# Nanobody variants against a DUF1922 domain-containing protein

The target was a DUF1922 domain-containing protein from Methanomicrobiaceae.

Target sequence: MYRVIRCPGCQTFTYVDPYQHWKLCHICGEVIDASRAPVYLEVLNHRDADDLICRLESFLNDVGREDLDEDEKSKLRSEYTRWVRSRMT

Starting nanobody, numbered sequentially along the chain: QVQLQESGGGLVQPGGSLRLSCAASGLTLGISDNGWFRQAPGKEREFVAMIKSSDGSTDYADSVKGRFTISRDNGKNTVYLQMDSLKPEDTAVYYCAAVFYYEDDYGDESSYNSWGQGTQVTVSS

This is the structural model for those sequences.
């Protein structure tokens, strides 16, 4: 599972593959400890990670918000899981 | 589970206009792809319009192009279908649909995993 995370230095969305322990943030140069970063969402592949990040950034910019609330995050995770399962049957 | 609720249906004369609304609870529509479908009596449910969350791009069934406009207000968590120049053949129950992750076949109802109950639109003199 790929992990969507936020850079602790600049809050940009990024992702790490299952085996990464560290990631260099391309925006602010912070070295992100992937083992300690809070997981925003787990996704199957990098294409889903890219698409989700695009949707999140577009939405948050449009409404002038910095983040989803915890209820919104919980539902995002549930909906992604449900969608993945519907494709695999 | 996402709950979608359509409103704004009714009786209208040919050439008239209606605006349908689809309000969601439990999901932010701005991060899902949204569509409208319709079903006339005795017919299969058919695609009407879609809007993507990633870039706001839209597509329409040929039968409604130039007359119908889909839009989204992320601040109100609501998707709209503006229907202008209505014709008797537009008479149907209109359904709002949503899916978290876009598929290439957005005209296929099986691509959507959340549905409203429907709102009746009747175009008659």
């Amino acid at each position: 599972m790929y992990r969507v995370i936020r850079c602790p230095g600049c809050q940009t969305f990024t992702y790490v593959d299952p085996y990464q322990h560290w990631k260099l943030c391309h925006i602010c140069g912070e070295v992100i400890d992937a083992s300690r970063a809070p997981v925003y969402l787990e996704v199957l592949n990098h294409r889903d990670a890219d698409d989700l990040i695009c949707r999140l950034e577009s939405f948050l910019n449009d409404v002038g918000r910095e983040d989803l609330d915890e209820d919104e995050k919980s539902k995002l995770r549930s909906e992604y899981t449900r969608w993945v399962r519907s494709r695999m049957t | 589970q996402v709950q979608l609720q359509e409103s704004g249906g009714g009786l209208v004369q040919p050439g008239g206009s209606l605006r349908l609304s689809c309000a969601a609870s439990g999901l932010t529509l701005g991060i899902s792809d949204n569509g409208w479908f319709r079903q006339a009596p005795g017919k299969e449910r058919e695609f009407v319009a879609m809007i993507k969350s990633s870039d706001g791009s839209t597509d329409y069934a040929d039968s409604v192009k130039g007359r119908f406009t889909i839009s989204r207000d992320n601040g109100k968590n609501t998707v709209y279908l503006q229907m202008d120049s209505l014709k008797p053949e537009d008479t149907a129950v209109y359904y709002c649909a949503a899916v978290f992750y876009y598929e290439d076949d957005y005209g296929d109802e099986s691509s959507y995993n959340s549905w409203g109950q429907g709102t009746q639109v009747t175009v008659s003199s």

All structures and effects on binding described here came from computational prediction rather than laboratory measurement.

## p.Ile31Thr

Binder Ile31, in CDR1, packed against target Phe59 and Leu76. The p.Ile31Thr variant was predicted to bind less strongly than the starting design. It had no reliable docked position, possibly because the smaller, polar threonine covered this hydrophobic patch poorly.

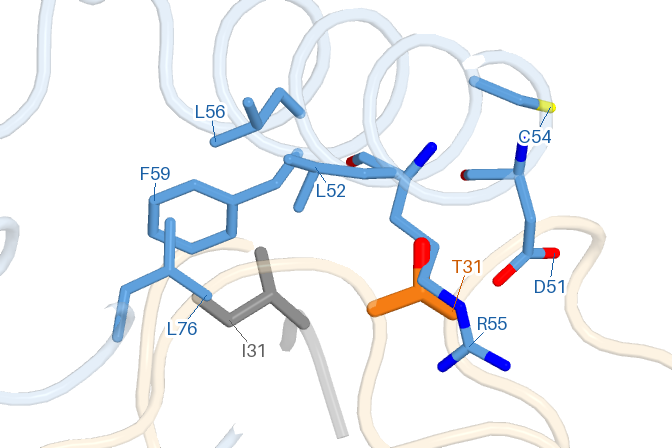
p.Ile31Thr, overlaid on the earlier pose near target Arg55, Phe59 and Leu76, with the old side chain gray, the new one orange and target residues blue. In every panel, a dashed line is a polar contact in that particular model; the text goes by what most predictions agree on, which may be fewer bonds.

## p.Val99Ile

Binder Val99, in CDR3, only grazed target Trp83. With p.Val99Ile, the nanobody was modelled as about as tight a binder as the running best, and the change was not kept. Isoleucine likewise grazed Trp83, so its extra carbon apparently found little to pack against.

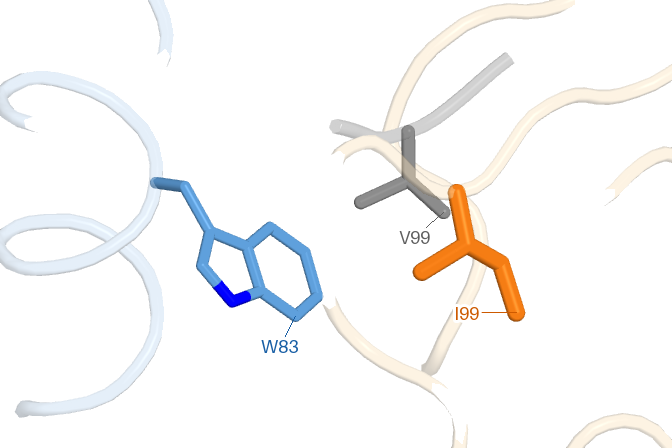
p.Val99Ile beside target Trp83.

## p.Asp33His

Binder Asp33, in CDR1, formed a salt bridge with target Arg55. Predicted affinity went down for p.Asp33His, and no dependable pose emerged. Histidine lacks aspartate's negative charge, which may have helped anchor the starting design.

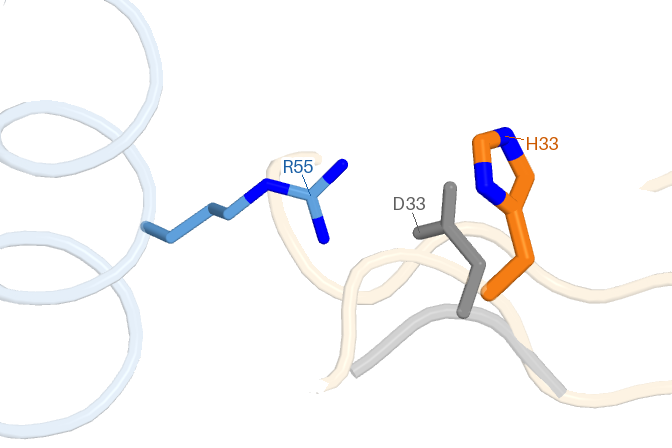
p.Asp33His, overlaid on the earlier pose near target Arg55.

## p.Ser114Phe

Binder Ser114, in CDR3, hydrogen-bonded to target Arg82. The p.Ser114Phe change made the binder far stickier in the prediction, and this variant became the running best. Phenylalanine packed against Arg82, plausibly because a flat ring offers arginine a broad surface. Binder Leu27 and Ser32 also reached target Glu79, and binder Ile31 reached target Leu68, while the Asp33 salt bridge disappeared.

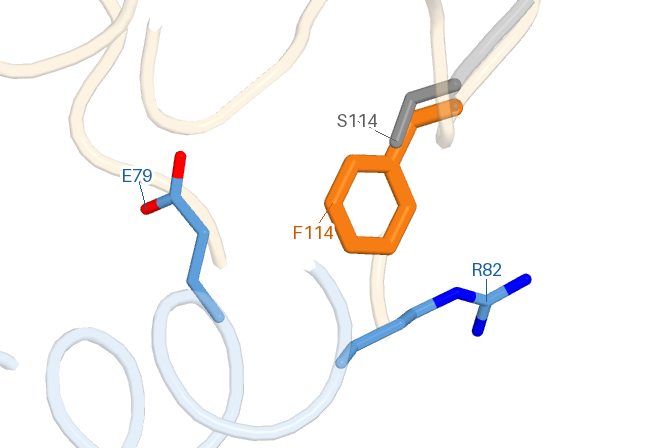
p.Ser114Phe beside target Glu79 and Arg82.

## p.Ile31Thr on the Phe114 background

Binder Ile31 now packed against target Phe59 and Leu68, and its backbone hydrogen-bonded to target Arg55. The p.Ile31Thr variant was expected to bind much less strongly. The nanobody docked differently, with threonine hydrogen-bonding to Arg55 and lying against target Trp83. Both threonine variants thus suggested that the Phe59 patch needed a larger nonpolar partner.

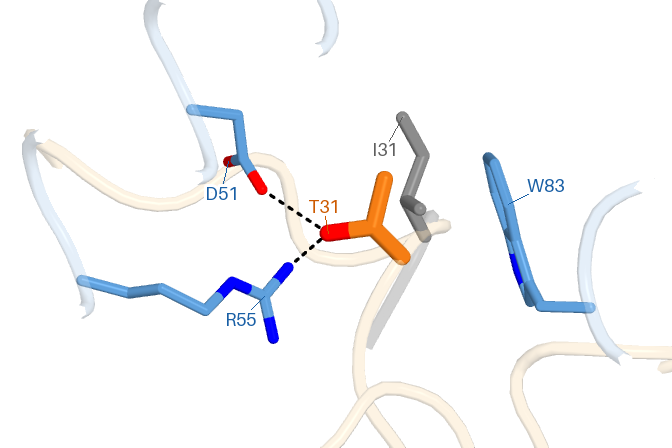
p.Ile31Thr near target Asp51, Arg55 and Trp83, with the old binder overlaid on the new pose.

## p.Glu103Asp

Binder Glu103, in CDR3, had no consistent target contact in the running best. Evaluation of p.Glu103Asp gave a tighter predicted binder, which was carried forward. Aspartate only brushed target Trp83 and Arg87, but the pose shifted. Binder Thr28 and Tyr101 gained hydrogen bonds to target Glu72 and Arg55, respectively, and binder Ser54 moved from target Arg55 to Cys54. Binder Leu27 and Ser32 left target Glu79. The shorter side chain probably acted indirectly, through this repositioning.

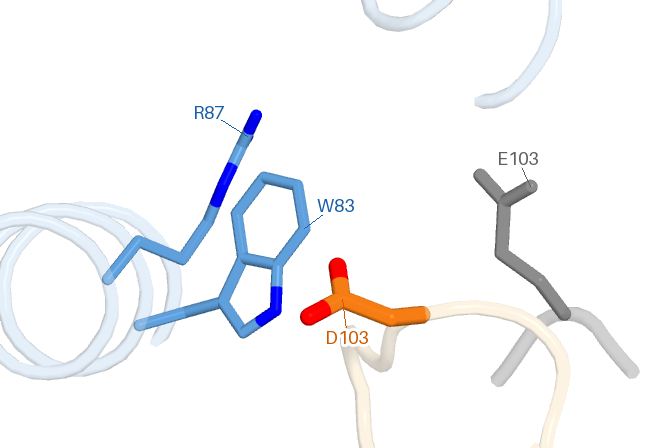
p.Glu103Asp near target Trp83 and Arg87, with the old binder overlaid on the new pose.

## p.Ile31Leu

Binder Ile31 still touched target Phe59 and Leu68, with a backbone hydrogen bond to target Arg55. Computed affinity fell for p.Ile31Leu, leaving the running best unchanged. Leucine kept these contacts and added packing against target Arg55 and Leu56, and the binder's Asp33 salt bridge returned. However, binder Thr28 and Tyr101 lost their new hydrogen bonds. Better local packing may have come at the expense of the fit elsewhere.

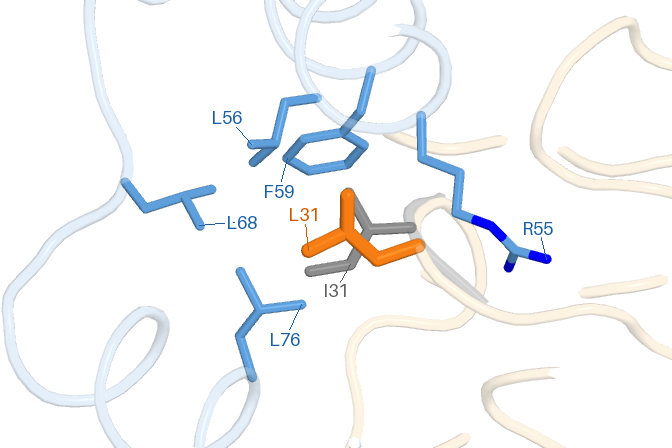
p.Ile31Leu among target Arg55, Leu56, Phe59 and Leu68.

## p.Ser53Pro

Binder Ser53, in CDR2, rested against target Arg55. In the model, p.Ser53Pro left the binder less sticky, and it was dropped. Proline also rested on Arg55, but binder Tyr101 lost its hydrogen bond to that residue, and binder Tyr101 and Asn113 both left target Glu79. The rigid ring may have altered how the loops sat together.

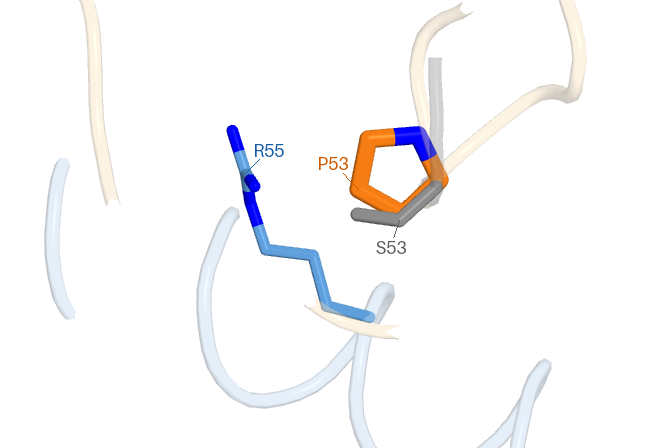
p.Ser53Pro beside target Arg55.

## p.Ser54Pro

Binder Ser54, also in CDR2, packed against target Cys54. The p.Ser54Pro variant was predicted to bind more weakly and was not retained. Proline added packing on target Arg55 and a backbone hydrogen bond to target Ser58. Meanwhile, binder Tyr101 lost its Arg55 hydrogen bond and its packing on target Glu79 and Tyr80, which perhaps outweighed the local gains.

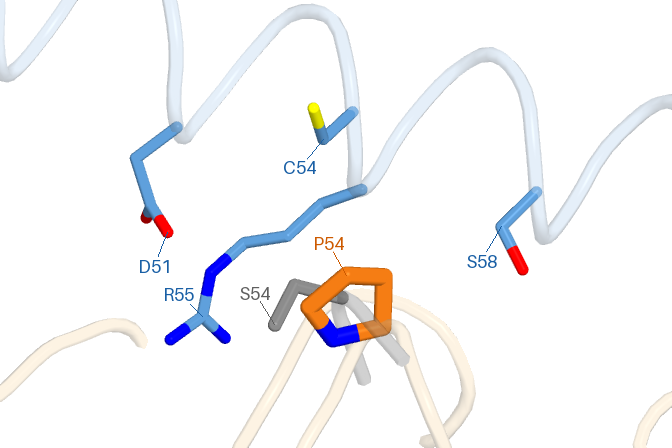
p.Ser54Pro near target Cys54, Arg55 and Ser58.

## p.Tyr101Leu

Binder Tyr101, in CDR3, hydrogen-bonded to target Arg55 and packed against target Arg55, Glu79, Tyr80 and Trp83. With p.Tyr101Leu, the modelled binder was about as tight as the running best, so tyrosine stayed. Leucine packed on Arg55 and Trp83 and bonded to Arg55 through its backbone. Extra packing by binder Ile31 and a restored Asp33 salt bridge may have offset the smaller footprint.

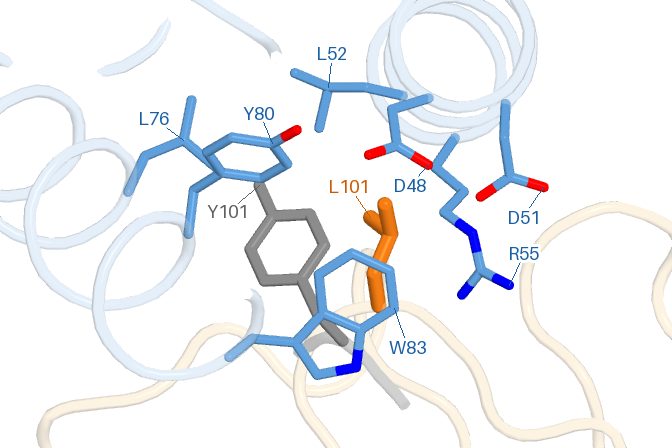
p.Tyr101Leu near target Arg55, Tyr80 and Trp83.

## p.Gly30Lys/p.Ile31Val/p.Tyr101Met

In the binder's CDR1, Gly30 skimmed target Phe59 and Ile31 lay on Phe59 and Leu68, while binder Tyr101 spanned target Arg55 to Trp83. Predicted affinity dropped sharply for this variant, which was discarded. The pose shifted, and Lys30 formed a salt bridge with target Asp62. Met101 packed on target Asp48, Asp51, Leu52, Tyr80 and Trp83, whereas Val31 only grazed target Arg55. Both Val31 and binder Thr28 left Phe59, a plausible cost, although no single change could be blamed.

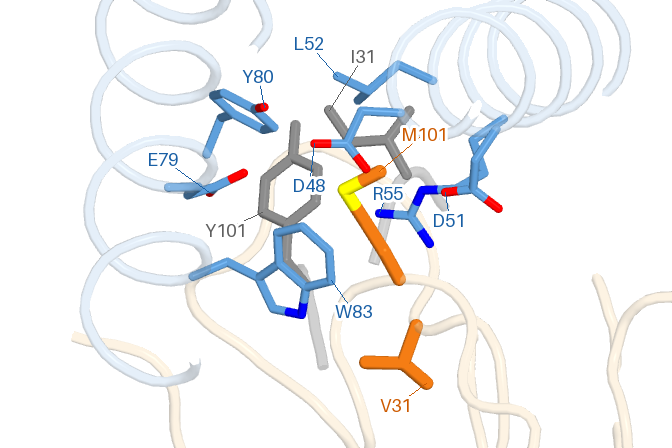
p.Ile31Val and p.Tyr101Met near target Leu52, Arg55, Tyr80 and Trp83.

## p.Tyr102Met

Binder Tyr102, in CDR3, made only marginal contact with target Trp83. The p.Tyr102Met change rendered the binder far less sticky in the calculation and was set aside. Methionine brushed target Arg55 and Trp83, and the binder's other contacts around Arg55 rearranged. These contacts did not explain so large a decline; the aromatic ring may have supported the loop's shape.

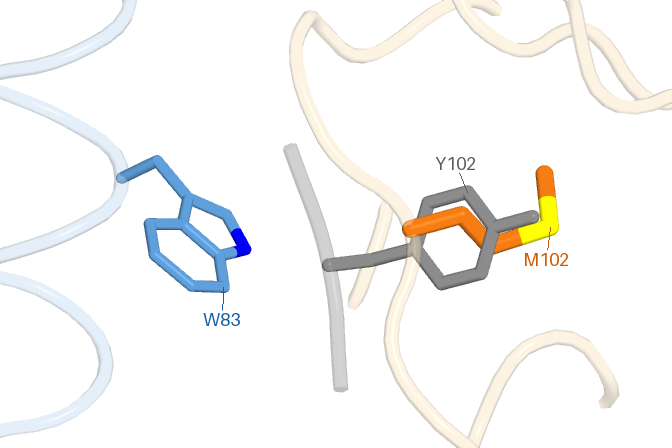
p.Tyr102Met beside target Trp83.

## p.Gly30Ser

Binder Gly30 lay at the fringe of target Phe59. The p.Gly30Ser variant was expected to bind far less strongly, and the running best stood. No trustworthy pose was obtained. Glycine permits backbone angles that other residues disfavor, and CDR1 may have depended on that freedom.

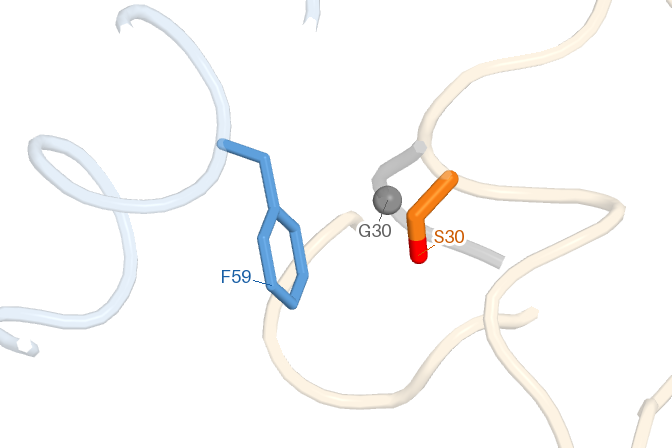
p.Gly30Ser beside target Phe59.

## p.Ile31Leu/p.Phe100Met/p.Asn113Thr

Binder Ile31 contacted target Arg55, Phe59 and Leu68. In CDR3, binder Phe100 packed on target Leu76 and Glu79, and binder Asn113 hydrogen-bonded to Glu79. Together, the three changes gave a tighter predicted binder, which became the running best.

Leu31 again added packing on target Arg55 and Leu56. Met100 preserved phenylalanine's packing and added a backbone hydrogen bond to Arg55, while Thr113 only skimmed target Glu79 and Arg82. Binder Tyr101 left Arg55 and hydrogen-bonded to the backbone of target Leu76. Because leucine alone had been unfavorable, the gain depended on at least one accompanying change. Flexible methionine may have accommodated it, but this was not isolated.

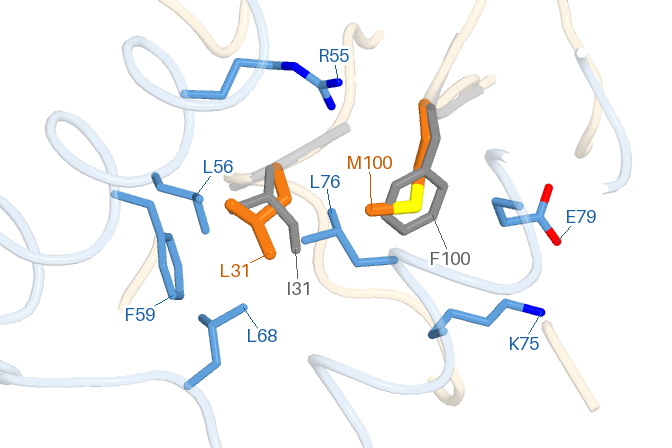
p.Ile31Leu and p.Phe100Met near target Arg55, Leu56, Phe59, Leu76 and Glu79.

## p.Gly30Tyr/p.Leu31Tyr/p.Ser53Glu

Binder Gly30 bordered target Phe59, and binder Leu31 nestled among target Arg55, Leu56, Phe59 and Leu68. Binder Ser53 rested on Arg55. Computed affinity was far lower for this variant, and it was not pursued. Without a reliable pose, new contacts could not be assigned. Two bulky rings may have crowded CDR1, although replacing Gly30 alone had already been costly.

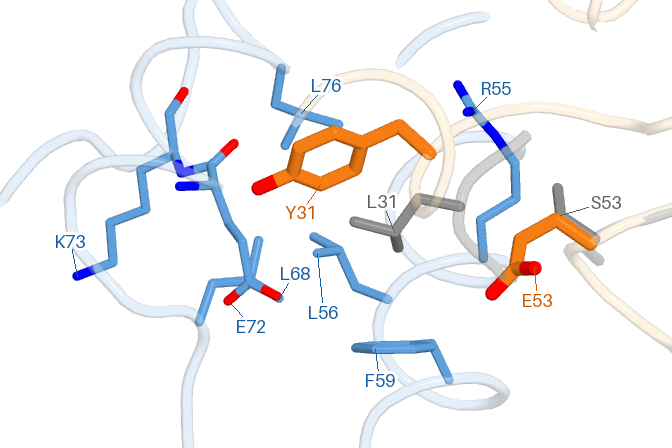
p.Leu31Tyr and p.Ser53Glu, overlaid on the earlier pose near target Arg55, Leu56, Phe59 and Leu68.

## p.Met100Asn/p.Tyr101Trp/p.Asp103Phe

Binder Met100 and Tyr101 both packed on target Leu76 and Glu79, with Tyr101 also reaching target Tyr80 and Trp83. Binder Asp103 brushed target Trp83 and Arg87. The combination made the modelled binder much less sticky and was dropped. Asn100 hydrogen-bonded to Glu79 but left Leu76, Trp101 extended to target Leu41 and Leu52, and Phe103 found no lasting partner. Binder Leu27 and Thr28 lost target Lys75 and Glu72, respectively. Reduced nonpolar packing at position 100 may have contributed, but the three effects could not be separated.

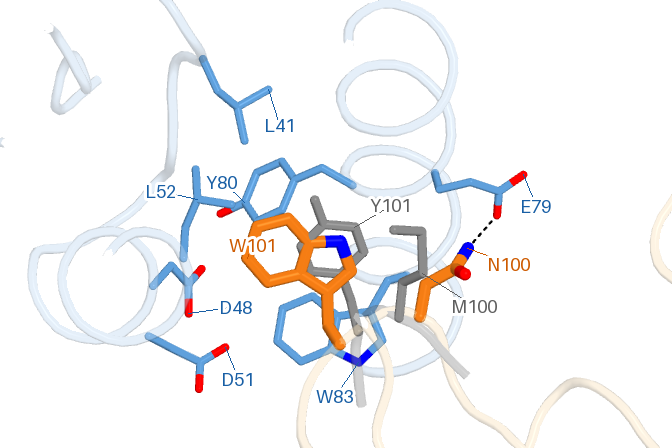
p.Met100Asn and p.Tyr101Trp near target Leu41, Leu52, Glu79, Tyr80 and Trp83.

## p.Gly30Ile/p.Tyr101Arg/p.Phe114Ser

Binder Gly30 skimmed target Phe59, binder Tyr101 covered target Leu76, Glu79, Tyr80 and Trp83, and binder Phe114 now lay on Glu79. This variant was predicted to bind far less strongly and was not kept. In a shifted pose, Ile30 packed on target Phe59 and Leu68, Arg101 retained only Trp83, and Ser114 had no persistent contact. Losing the glycine and reversing the favorable p.Ser114Phe change were both plausible causes, as was placing a charge on a largely hydrophobic patch.

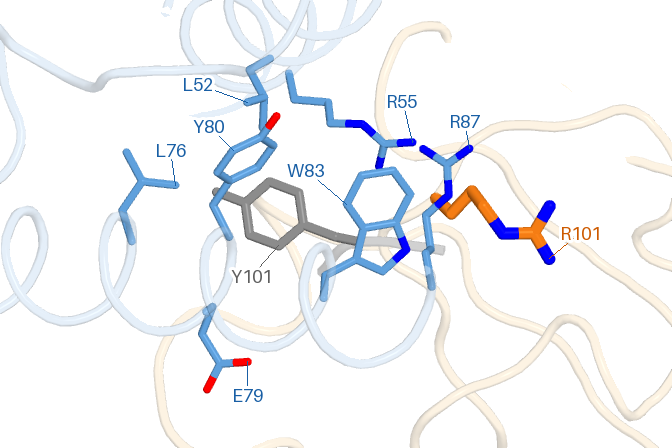
p.Tyr101Arg near target Leu76, Glu79, Tyr80 and Trp83.

## Overall best design and target preferences

The best design carried p.Ile31Leu/p.Phe100Met/p.Glu103Asp/p.Asn113Thr/p.Ser114Phe. It was predicted to bind far more strongly than the starting nanobody, with a confidently modelled interface.

Final sequence: QVQLQESGGGLVQPGGSLRLSCAASGLTLGLSDNGWFRQAPGKEREFVAMIKSSDGSTDYADSVKGRFTISRDNGKNTVYLQMDSLKPEDTAVYYCAAVMYYDDDYGDESSYTFWGQGTQVTVSS

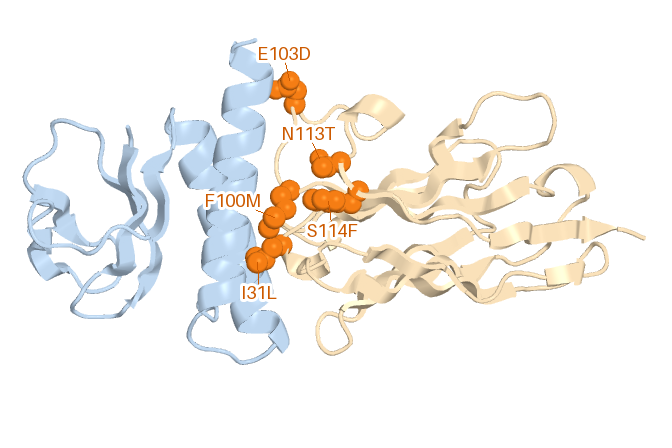
The final complex, with the target pale blue, the binder pale orange and side chains that differ from the start shown as orange spheres.

The predictions favored nonpolar coverage of the target's helices, supported by hydrogen bonds. Binder position 31 suited a large aliphatic residue against target Phe59 and Leu68, with leucine preferred only alongside the changes at 100 and 113. Binder position 100 suited a hydrophobic side chain on target Leu76 and Glu79, and both positions bonded to target Arg55 through their backbones. Tyrosine at binder position 101 covered target Tyr80 and Trp83, although leucine was tolerated. Phenylalanine at 114, beside target Glu79, gave the largest single predicted gain, and aspartate was favored over glutamate at 103. Binder Thr28 and framework Asn74 flanked target Phe59 and hydrogen-bonded to target Glu72 and Asp62, respectively.

In the binder, the predictions disfavored replacing Gly30, threonine at 31, histidine at 33, proline at 53 or 54, and methionine at 102. Added local contacts, including the Asp33 salt bridge to target Arg55, did not ensure stronger predicted binding, so the models favored judging each change by the fit of the whole interface.